Q: Which surface of bacterial thioredoxin does this antibody Fv cover?

The target is: MATQTLTQQNFDETVTGNDVVLVDFWADWCGPCKQFAPTFEKSSENHPDVVFGKVDTEAEQGLAAAANIRSIPTLMAFREGVLVFAQPGALPQSALEDLVGQVKALDMDEVRKQIAEQQAASE

The starting VH and VL are: VH: EVQLVQSGAEVKKPGSSVKVSCKASGGNFKKLVISWVRQAPGQGLEWMGGIIPIFEVTNYAQKFQGRVTITADESTSTAYMELSSLRSEDTAVYYCARSDELLLPTSYLFYSWGQGTLVTVSS VL: NFMLTQPHSVSESPGKTVTISCTRSSGFDLQGFVYWYQQRPGSAPTTVIYRNNKRPSGVPDRFSGSIDSSSNSASLTISGLKTEDEADYYCQSADSIQNVGVFGGGTKLTVL

In silico complex, binder last:
């Protein structure tokens, strides 16, 4: 078991405390979510250095609202706490593996530099 | 350097569909983000949606949800935008444009543009 | 959701400097960047500024971009104005959460 359950209580610390976090927003009534779950689980086993988190949107309605979830499944990816991917729908295995690779390949020093340049104008 | 070349102008009747192509050359098509933008006569620019082939992801502006379909053919390095149930107010120049990055925050901001395709909807 | 507001038109004489503003209606998306597009009459848009302040190859250094977070605005500045700069200018920023690109309404620059 390489996926973990995310809730309102642990979401922020998980996202900010890990290098790469992928999040699958799902619900029991959602057929496409159930079809995606094996793919998400398989990729979690291929990437022990990546957190594969699952949010049950029925149990975590506040978290789903804060994340602006409008349809499920929705997949998000965070790199060093920065949201870098957010798309409704499921990804096939190869696209999910490619996403992990692209998130890992981000130059986070450059990303943070650009964010800091945006913020510095207000001081 | 990636160049975007679009299909030629079209004249369509109300109620029909139009499919505009955008062929990319120079670069890795699978890793492009291709968006579609339209401009009605005398009006500003309006984002319609986009596609990220490597992730097999499409997104649509809410205004066009249900009428627009964006696809990509990796074997021909071509993206397509199909707009259905055409009305006279859909008369516009339709542009494809590509981002300089795969991931947020700039994946839907444009580095280069196609030449445009005039679609005229008249009876 | 946010809007980008630009002045409808600006004008200035050749050789002078003009600044075109782009104001966001709500607080900053800290992950959002501003792009600027030039569209000459009858032509497709071209990118003149990307990622707030960078120029694509071939864009003259008299074009510059800046951000002012305290006023939730971006600016395109064109110095040494030439008659060929007469065009419509659009800003764009993305809503990272909604995955949409938002355009400003456009600014018509007249060079007199």
């Amino acid at each position: 078991m390489a996926t973990q359950t995310l809730t309102q209580q642990n979401f922020d610390e998980t996202v900010t405390g890990n290098d790469v976090v992928l999040v699958d927003f799902w619900a029991d009534w959602c057929g496409p979510c159930k079809q995606f779950a094996p793919t998400f689980e398989k990729s979690s086993e291929n990437h022990p250095d990546v957190v594969f988190g699952k949010v049950d949107t029925e149990a975590e309605q506040g978290l789903a609202a804060a994340a602006n979830i409008r349809s499920i499944p929705t997949l998000m990816a965070f790199r060093e706490g920065v949201l870098v991917f957010a798309q409704p729908g499921a990804l096939p295995q190869s696209a999910l593996e490619d996403l992990v690779g692209q998130v890992k390949a981000l130059d986070m020093d450059e990303v943070r530099k650009q964010i800091a340049e945006q913020q510095a104008a207000s001081e | 350097e990636v160049q975007l070349v679009q299909s030629g102008a079209e004249v369509k009747k109300p109620g029909s569909s139009v499919k505009v192509s955008c062929k990319a050359s120079g670069g890795n098509f699978k890793k492009l983000v291709i968006s579609w933008v339209r401009q009605a006569p005398g009006q500003g620019l309006e984002w319609m949606g986009g596609i990220i082939p490597i992730f097999e992801v499409t997104n649509y502006a809410q205004k066009f949800q249900g009428r627009v379909t964006i696809t990509a053919d990796e074997s021909t390095s071509t993206a397509y935008m199909e707009l259905s149930s055409l009305r006279s107010e859909d008369t516009a120049v339709y542009y494809c444009a590509r981002s300089d990055e795969l991931l947020l925050p700039t994946s839907y901001l444009f580095y280069s543009w196609g030449q445009g395709t005039l679609v005229t909807v008249s009876s | 959701n946010f809007m980008l507001t630009q002045p409808h038109s600006v004008s200035e004489s050749p050789g002078k400097t003009v600044t075109i503003s782009c104001t966001r209606s709500s607080g900053f998306d800290l992950q959002g960047f501003v792009y600027w597009y030039q569209q000459r009459p009858g032509s497709a848009p071209t990118t003149v500024i990307y990622r707030n302040n960078k120029r694509p190859s071939g864009v003259p250094d008299r074009f510059s971009g800046s951000i002012d977070s305290s006023s939730n605005s971006a600016s395109l500045t064109i110095s040494g104005l030439k008659t060929e700069d007469e065009a419509d200018y659009y800003c764009q920023s993305a809503d990272s959460i909604q995955n949409v690109g938002v355009f400003g309404g456009g600014t018509k620059l007249t060079v007199l």

A: It covers the target's strand from V84 to Q87, the helix bearing D98, L99 and Q102, a later helix bearing Q114 and Q118, and a loop at N68 and R70. Numbering is sequential along each chain, with antibody residues marked VH or VL. Nothing here is measured in a lab: the structures are predicted, and each effect is judged by how a model rates the interface. Each variant is compared with the template, the best design so far.

Q: What does VL F28S do?

A: The modelled interaction is essentially unchanged, so the template stays. Neither phenylalanine nor serine makes lasting contact with the target from this CDR-L1 position.

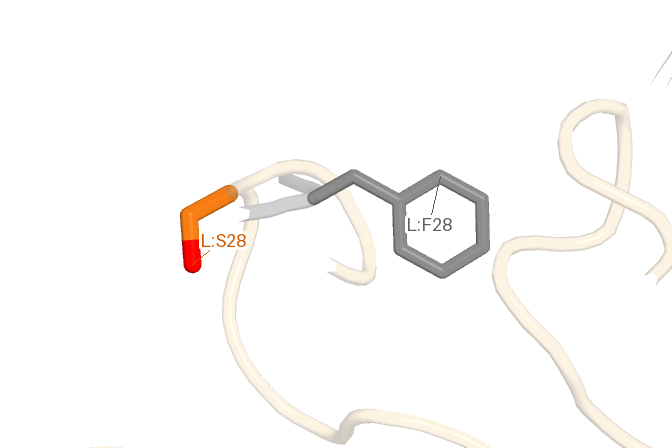
VL F28S, with the old binder laid onto the new pose, has the old side chain gray and the new orange, while target residues, blue in close-ups, are too distant to draw. Each close-up shows one of several predicted models, with close polar atoms joined by dashes; the description keeps to bonds found in a majority of the models.

Q: And VH T58V/VL N52S?

A: The modelled interaction gets stronger, and this becomes the template. In CDR-L2, the smaller serine settles against target Q118, which asparagine only grazed. VH position 58 has no stable contact either way, though its contribution cannot be separated out.

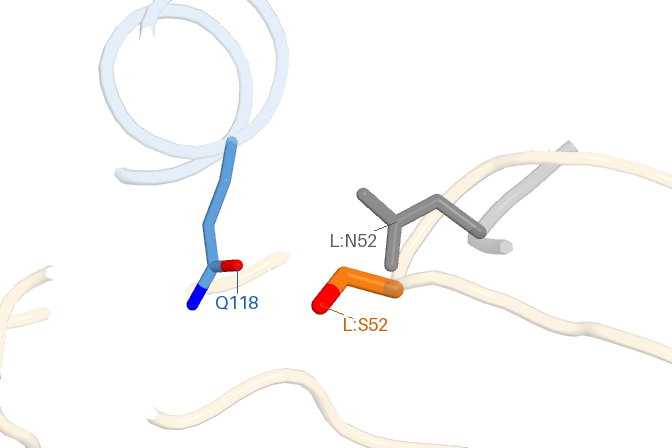
VL N52S is shown with target Q118.

Q: What about VL R51L?

A: It weakens the modelled interaction and is dropped. The CDR-L2 arginine lies against target Q114 and hydrogen-bonds to it. Leucine cannot make that bond and only brushes Q114 and Q118, suggesting that this polar helix face suits a long polar partner here.

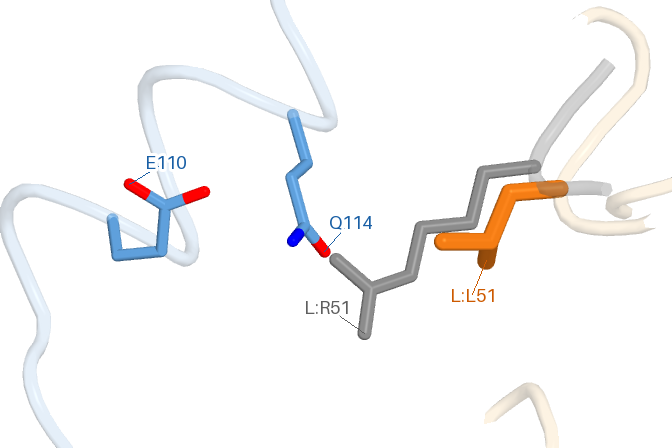
VL R51L is shown with target E110 and Q114.

Q: How does VH L103V/Y108H fare?

A: The modelled interaction gets much weaker, so the template stays. In CDR-H3, VH L103 nestles among target V84, F85, Q102, V103 and L106, a mostly hydrophobic pocket. The shorter valine sits by target E110, V111 and Q114 instead, and VH L104 loses its backbone hydrogen bond to target V84. Histidine also loses tyrosine's faint contact with target Q87, so either substitution may contribute.

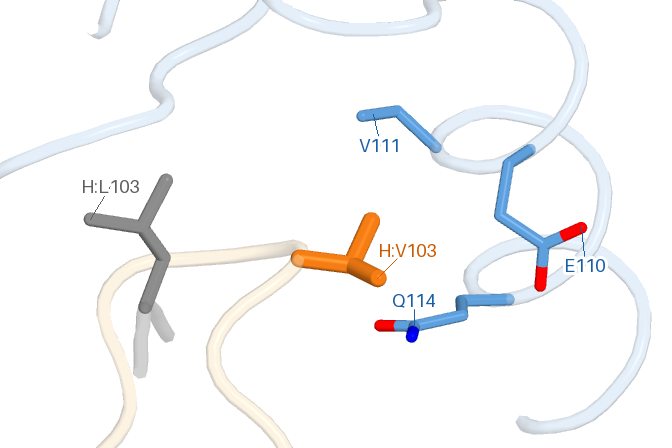
VH L103V is shown with target E110, V111 and Q114, the old binder laid onto the new pose.

Q: And VH L102S/VL N99L?

A: This pair is rejected, with a far weaker modelled interaction. The serine trades packing against target Q102 for a hydrogen bond. In CDR-L3, VL N99 hydrogen-bonds to target Q87 and the A86 backbone, whereas leucine merely rests on A86, plausibly leaving those polar groups unsatisfied.

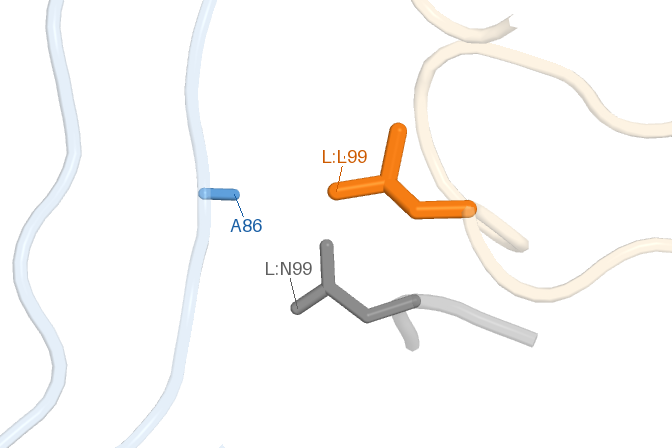
VL N99L is shown with target A86, the old binder laid onto the new pose.

Q: What happens with VH F55L/VL D29L?

A: The modelled interaction weakens sharply, and neither is kept. The CDR-H2 phenylalanine lies against target F85, L99 and Q102, while VL D29 has no regular partner. Losing the aromatic ring is a plausible cause, but the variant cannot be placed reliably enough to tell.

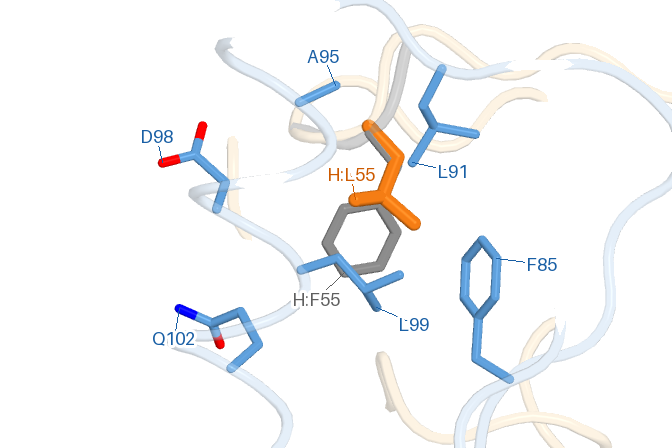
VH F55L, laid onto the earlier pose, is shown with target F85, L91, A95, D98, L99 and Q102.

Q: What about VH L103D/L104M?

A: The template stays, as the modelled interaction is much weaker. The leucines fill the hydrophobic pocket and cover target V84 and F85. Burying a charged aspartate there would probably be costly, though the new binding position is uncertain and methionine may contribute.

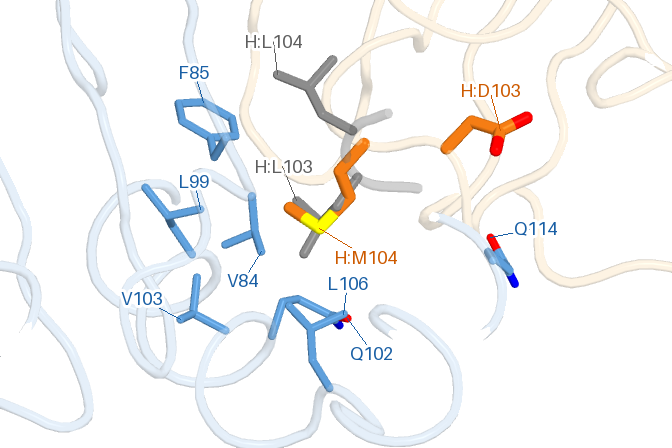
VH L103D/L104M is shown with target V84, F85, L99, Q102, V103, L106 and Q114.

Q: And VH L104I alone?

A: The modelled interaction gets weaker, so leucine remains. Isoleucine keeps the backbone bond to target V84 and extends its packing to L83 and A86, but VL R51 loses its hydrogen bond to target Q114. Branching nearer the backbone may shift the wider fit.

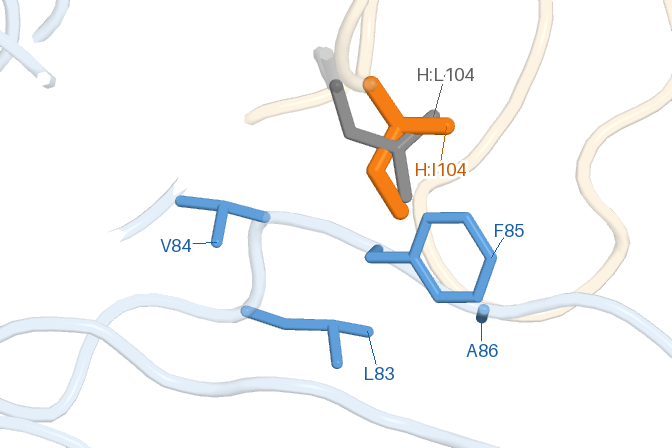
VH L104I is shown with target L83, V84, F85 and A86.

Q: How does VL S52R/S96M do?

A: It greatly weakens the modelled interaction and is discarded. Arginine only skims target Q118, where serine sat closely, and the VL G32 backbone loses its hydrogen bond to that glutamine, perhaps through crowding. Methionine keeps a faint contact with target A86 but loses the one with L83.

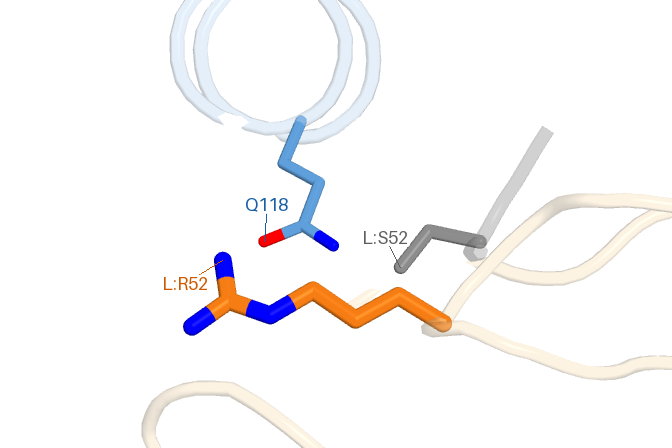
VL S52R is shown with target Q118.

Q: What of VH I54S/VL F33D?

A: A much weaker modelled interaction rules this out. VH I54 leans on target D98 and Q102, and VL F33 on target Q114 and Q118. Small polar replacements presumably give up packing on both helices, but the variant has no dependable placement.

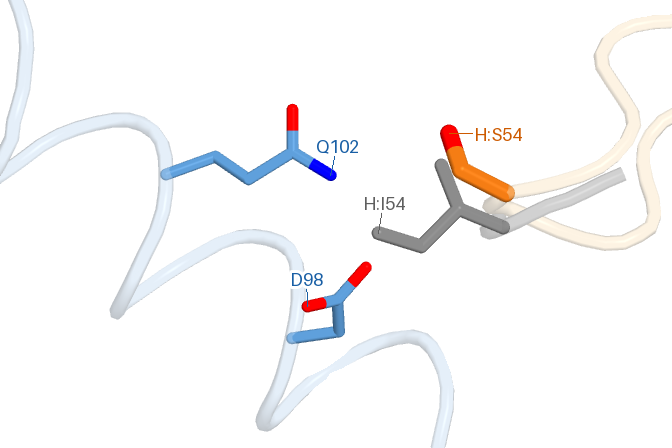
VH I54S is shown with target D98 and Q102.

Q: And VL S52N/Q98E?

A: The modelled interaction comes out weaker, leaving the template in place. Where glutamine rested against target R70, glutamate forms a salt bridge and also hydrogen-bonds to target N68. However, the restored asparagine hardly reaches target Q118, VL R51 lets go of target Q114, and VL I67 loses its backbone bond to target S122. These losses may outweigh the new charge pair.

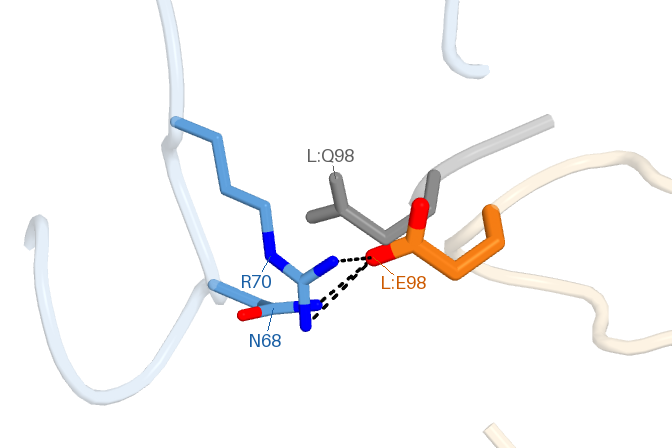
VL Q98E is shown with target N68 and R70.

Q: What does VL D29I do?

A: It strengthens the modelled interaction and joins the template. Aspartate had no stable contact, and isoleucine only brushes target Q118, so the benefit seems indirect. Neighbouring VL L30 now lies against Q118 and VH E56 hydrogen-bonds to target S94, although the backbone bond between VL I67 and target S122 goes.

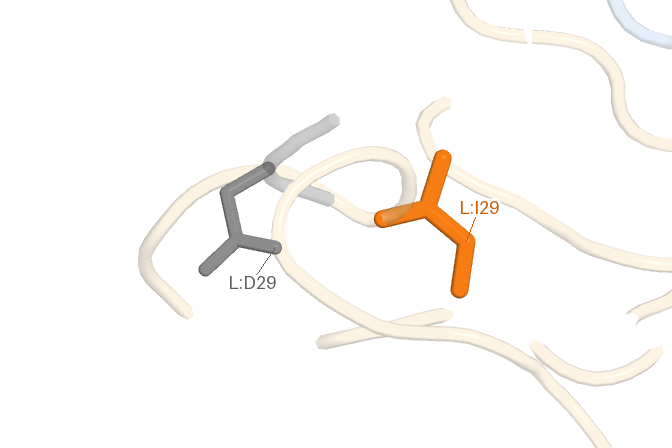
VL D29I is shown with the old binder laid onto the new pose and no target residue near enough to draw.

Q: What about VH E101P/P105T?

A: The modelled interaction weakens, and both are dropped. Neither original residue steadily contacts the target, nor does the new proline, while threonine gains a backbone bond to target V84 and contact with F85. CDR-H3 appears to rearrange: VH L102 leaves target Q102 for V111 and Q114. VH E56 also loses target S94 and A95.

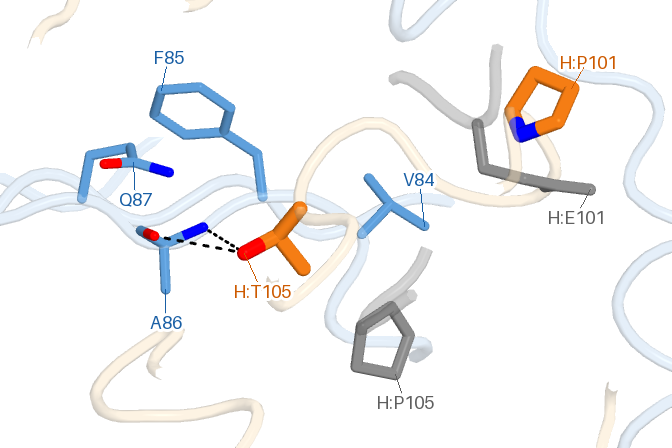
VH E101P/P105T is shown with target V84 through Q87, the old binder laid onto the new pose.

Q: And VH V57I?

A: The modelled interaction becomes far weaker, so valine stays. Valine rests on target Q87, and isoleucine reaches F85 and L91 too. Yet VL N99 loses its hydrogen bond to Q87, VH E56 leaves target A95, and VL I97 leaves target M76. The extra bulk in CDR-H2 may nudge both domains out of place.

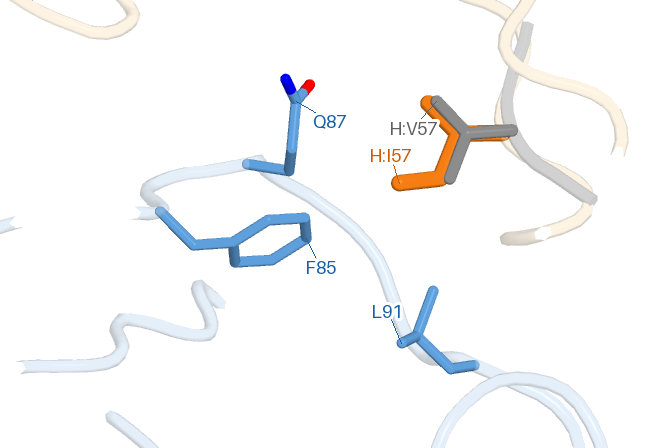
VH V57I is shown with target F85, Q87 and L91.

Q: How does VL N53I/S96I fare?

A: A stronger modelled interaction makes this the template. At VL position 53, isoleucine keeps asparagine's contact with target A121 and adds E117, probably along the glutamate's hydrocarbon stem. VL S52 also gains packing against target Q118. VL I96 grazes target L83 as well as A86, which serine already brushed. Neither substitution can take sole credit.

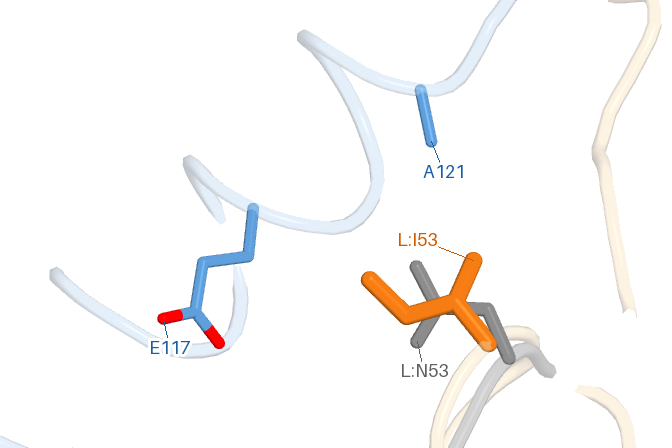
VL N53I is shown with target E117 and A121.

Q: What happens with VH S99G/L103M?

A: The modelled interaction gets weaker, and the pair is set aside. Methionine leaves leucine's pocket for target V111, VH L102 leaves target Q102, and VH L104 loses its backbone bond to target V84. VH position 99 has no lasting contact either way, but glycine may loosen the loop.

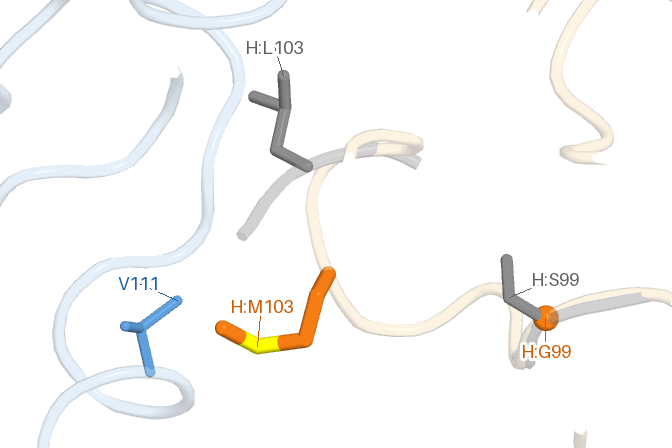
VH S99G/L103M is shown with target V111, the old binder laid onto the new pose.

Q: And VH L103M/P105T?

A: This makes the modelled interaction much weaker and is not kept. Methionine retains target F85 and L106 and adds V84, but loses Q102 and V103, suggesting a poorer fit against the helix. VH L104 also loses target L83. Threonine, like the proline it replaces, makes no steady contact here.

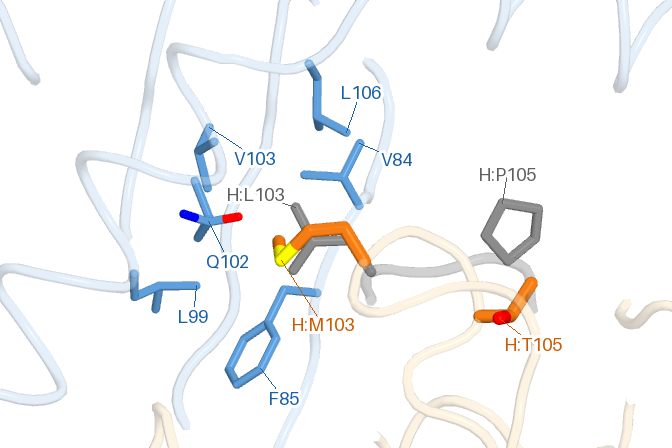
VH L103M/P105T is shown with target V84, F85, L99, Q102, V103 and L106.

Q: Which design is best overall?

A: The one carrying VH T58V and VL D29I/N52S/N53I/S96I, whose modelled interaction is much stronger than at the start, with a confidently predicted interface.

Its sequence is: VH: EVQLVQSGAEVKKPGSSVKVSCKASGGNFKKLVISWVRQAPGQGLEWMGGIIPIFEVVNYAQKFQGRVTITADESTSTAYMELSSLRSEDTAVYYCARSDELLLPTSYLFYSWGQGTLVTVSS VL: NFMLTQPHSVSESPGKTVTISCTRSSGFILQGFVYWYQQRPGSAPTTVIYRSIKRPSGVPDRFSGSIDSSSNSASLTISGLKTEDEADYYCQSADIIQNVGVFGGGTKLTVL

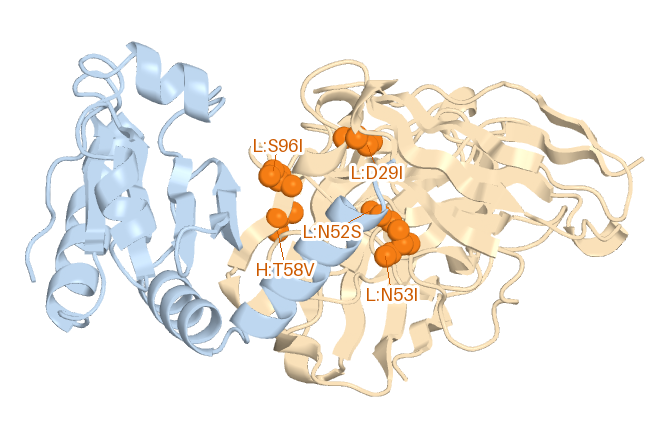
The whole complex shows the target in pale blue, the binder in pale orange, and side chains that differ from the start as orange spheres.

Q: What does this target want from a binder?

A: The predictions favor a closely fitted hydrophobic centre: aromatic VH F55 against target F85 and L99, VH I54 and L102 against target Q102, VH L103 in the pocket, and VH L104 pairing backbones with target V84. Beside it, they favor compact VH V57 and hydrogen-bonding VL N99 at target Q87. Along the target's Q114 to A121 helix, they favor long, polar VL R51, small VL S52, and hydrophobic VL F33 and I53, with VL I29 nearby.

They disfavor isoleucine at VH 57 or 104 and leucine at VL 51. Every variant replacing VH L103 or putting polar residues in the centre also has a weaker predicted interaction, though all involve paired substitutions. Overall, they favor preserving the centre and refining its edges, and avoiding local gains that cost contacts elsewhere.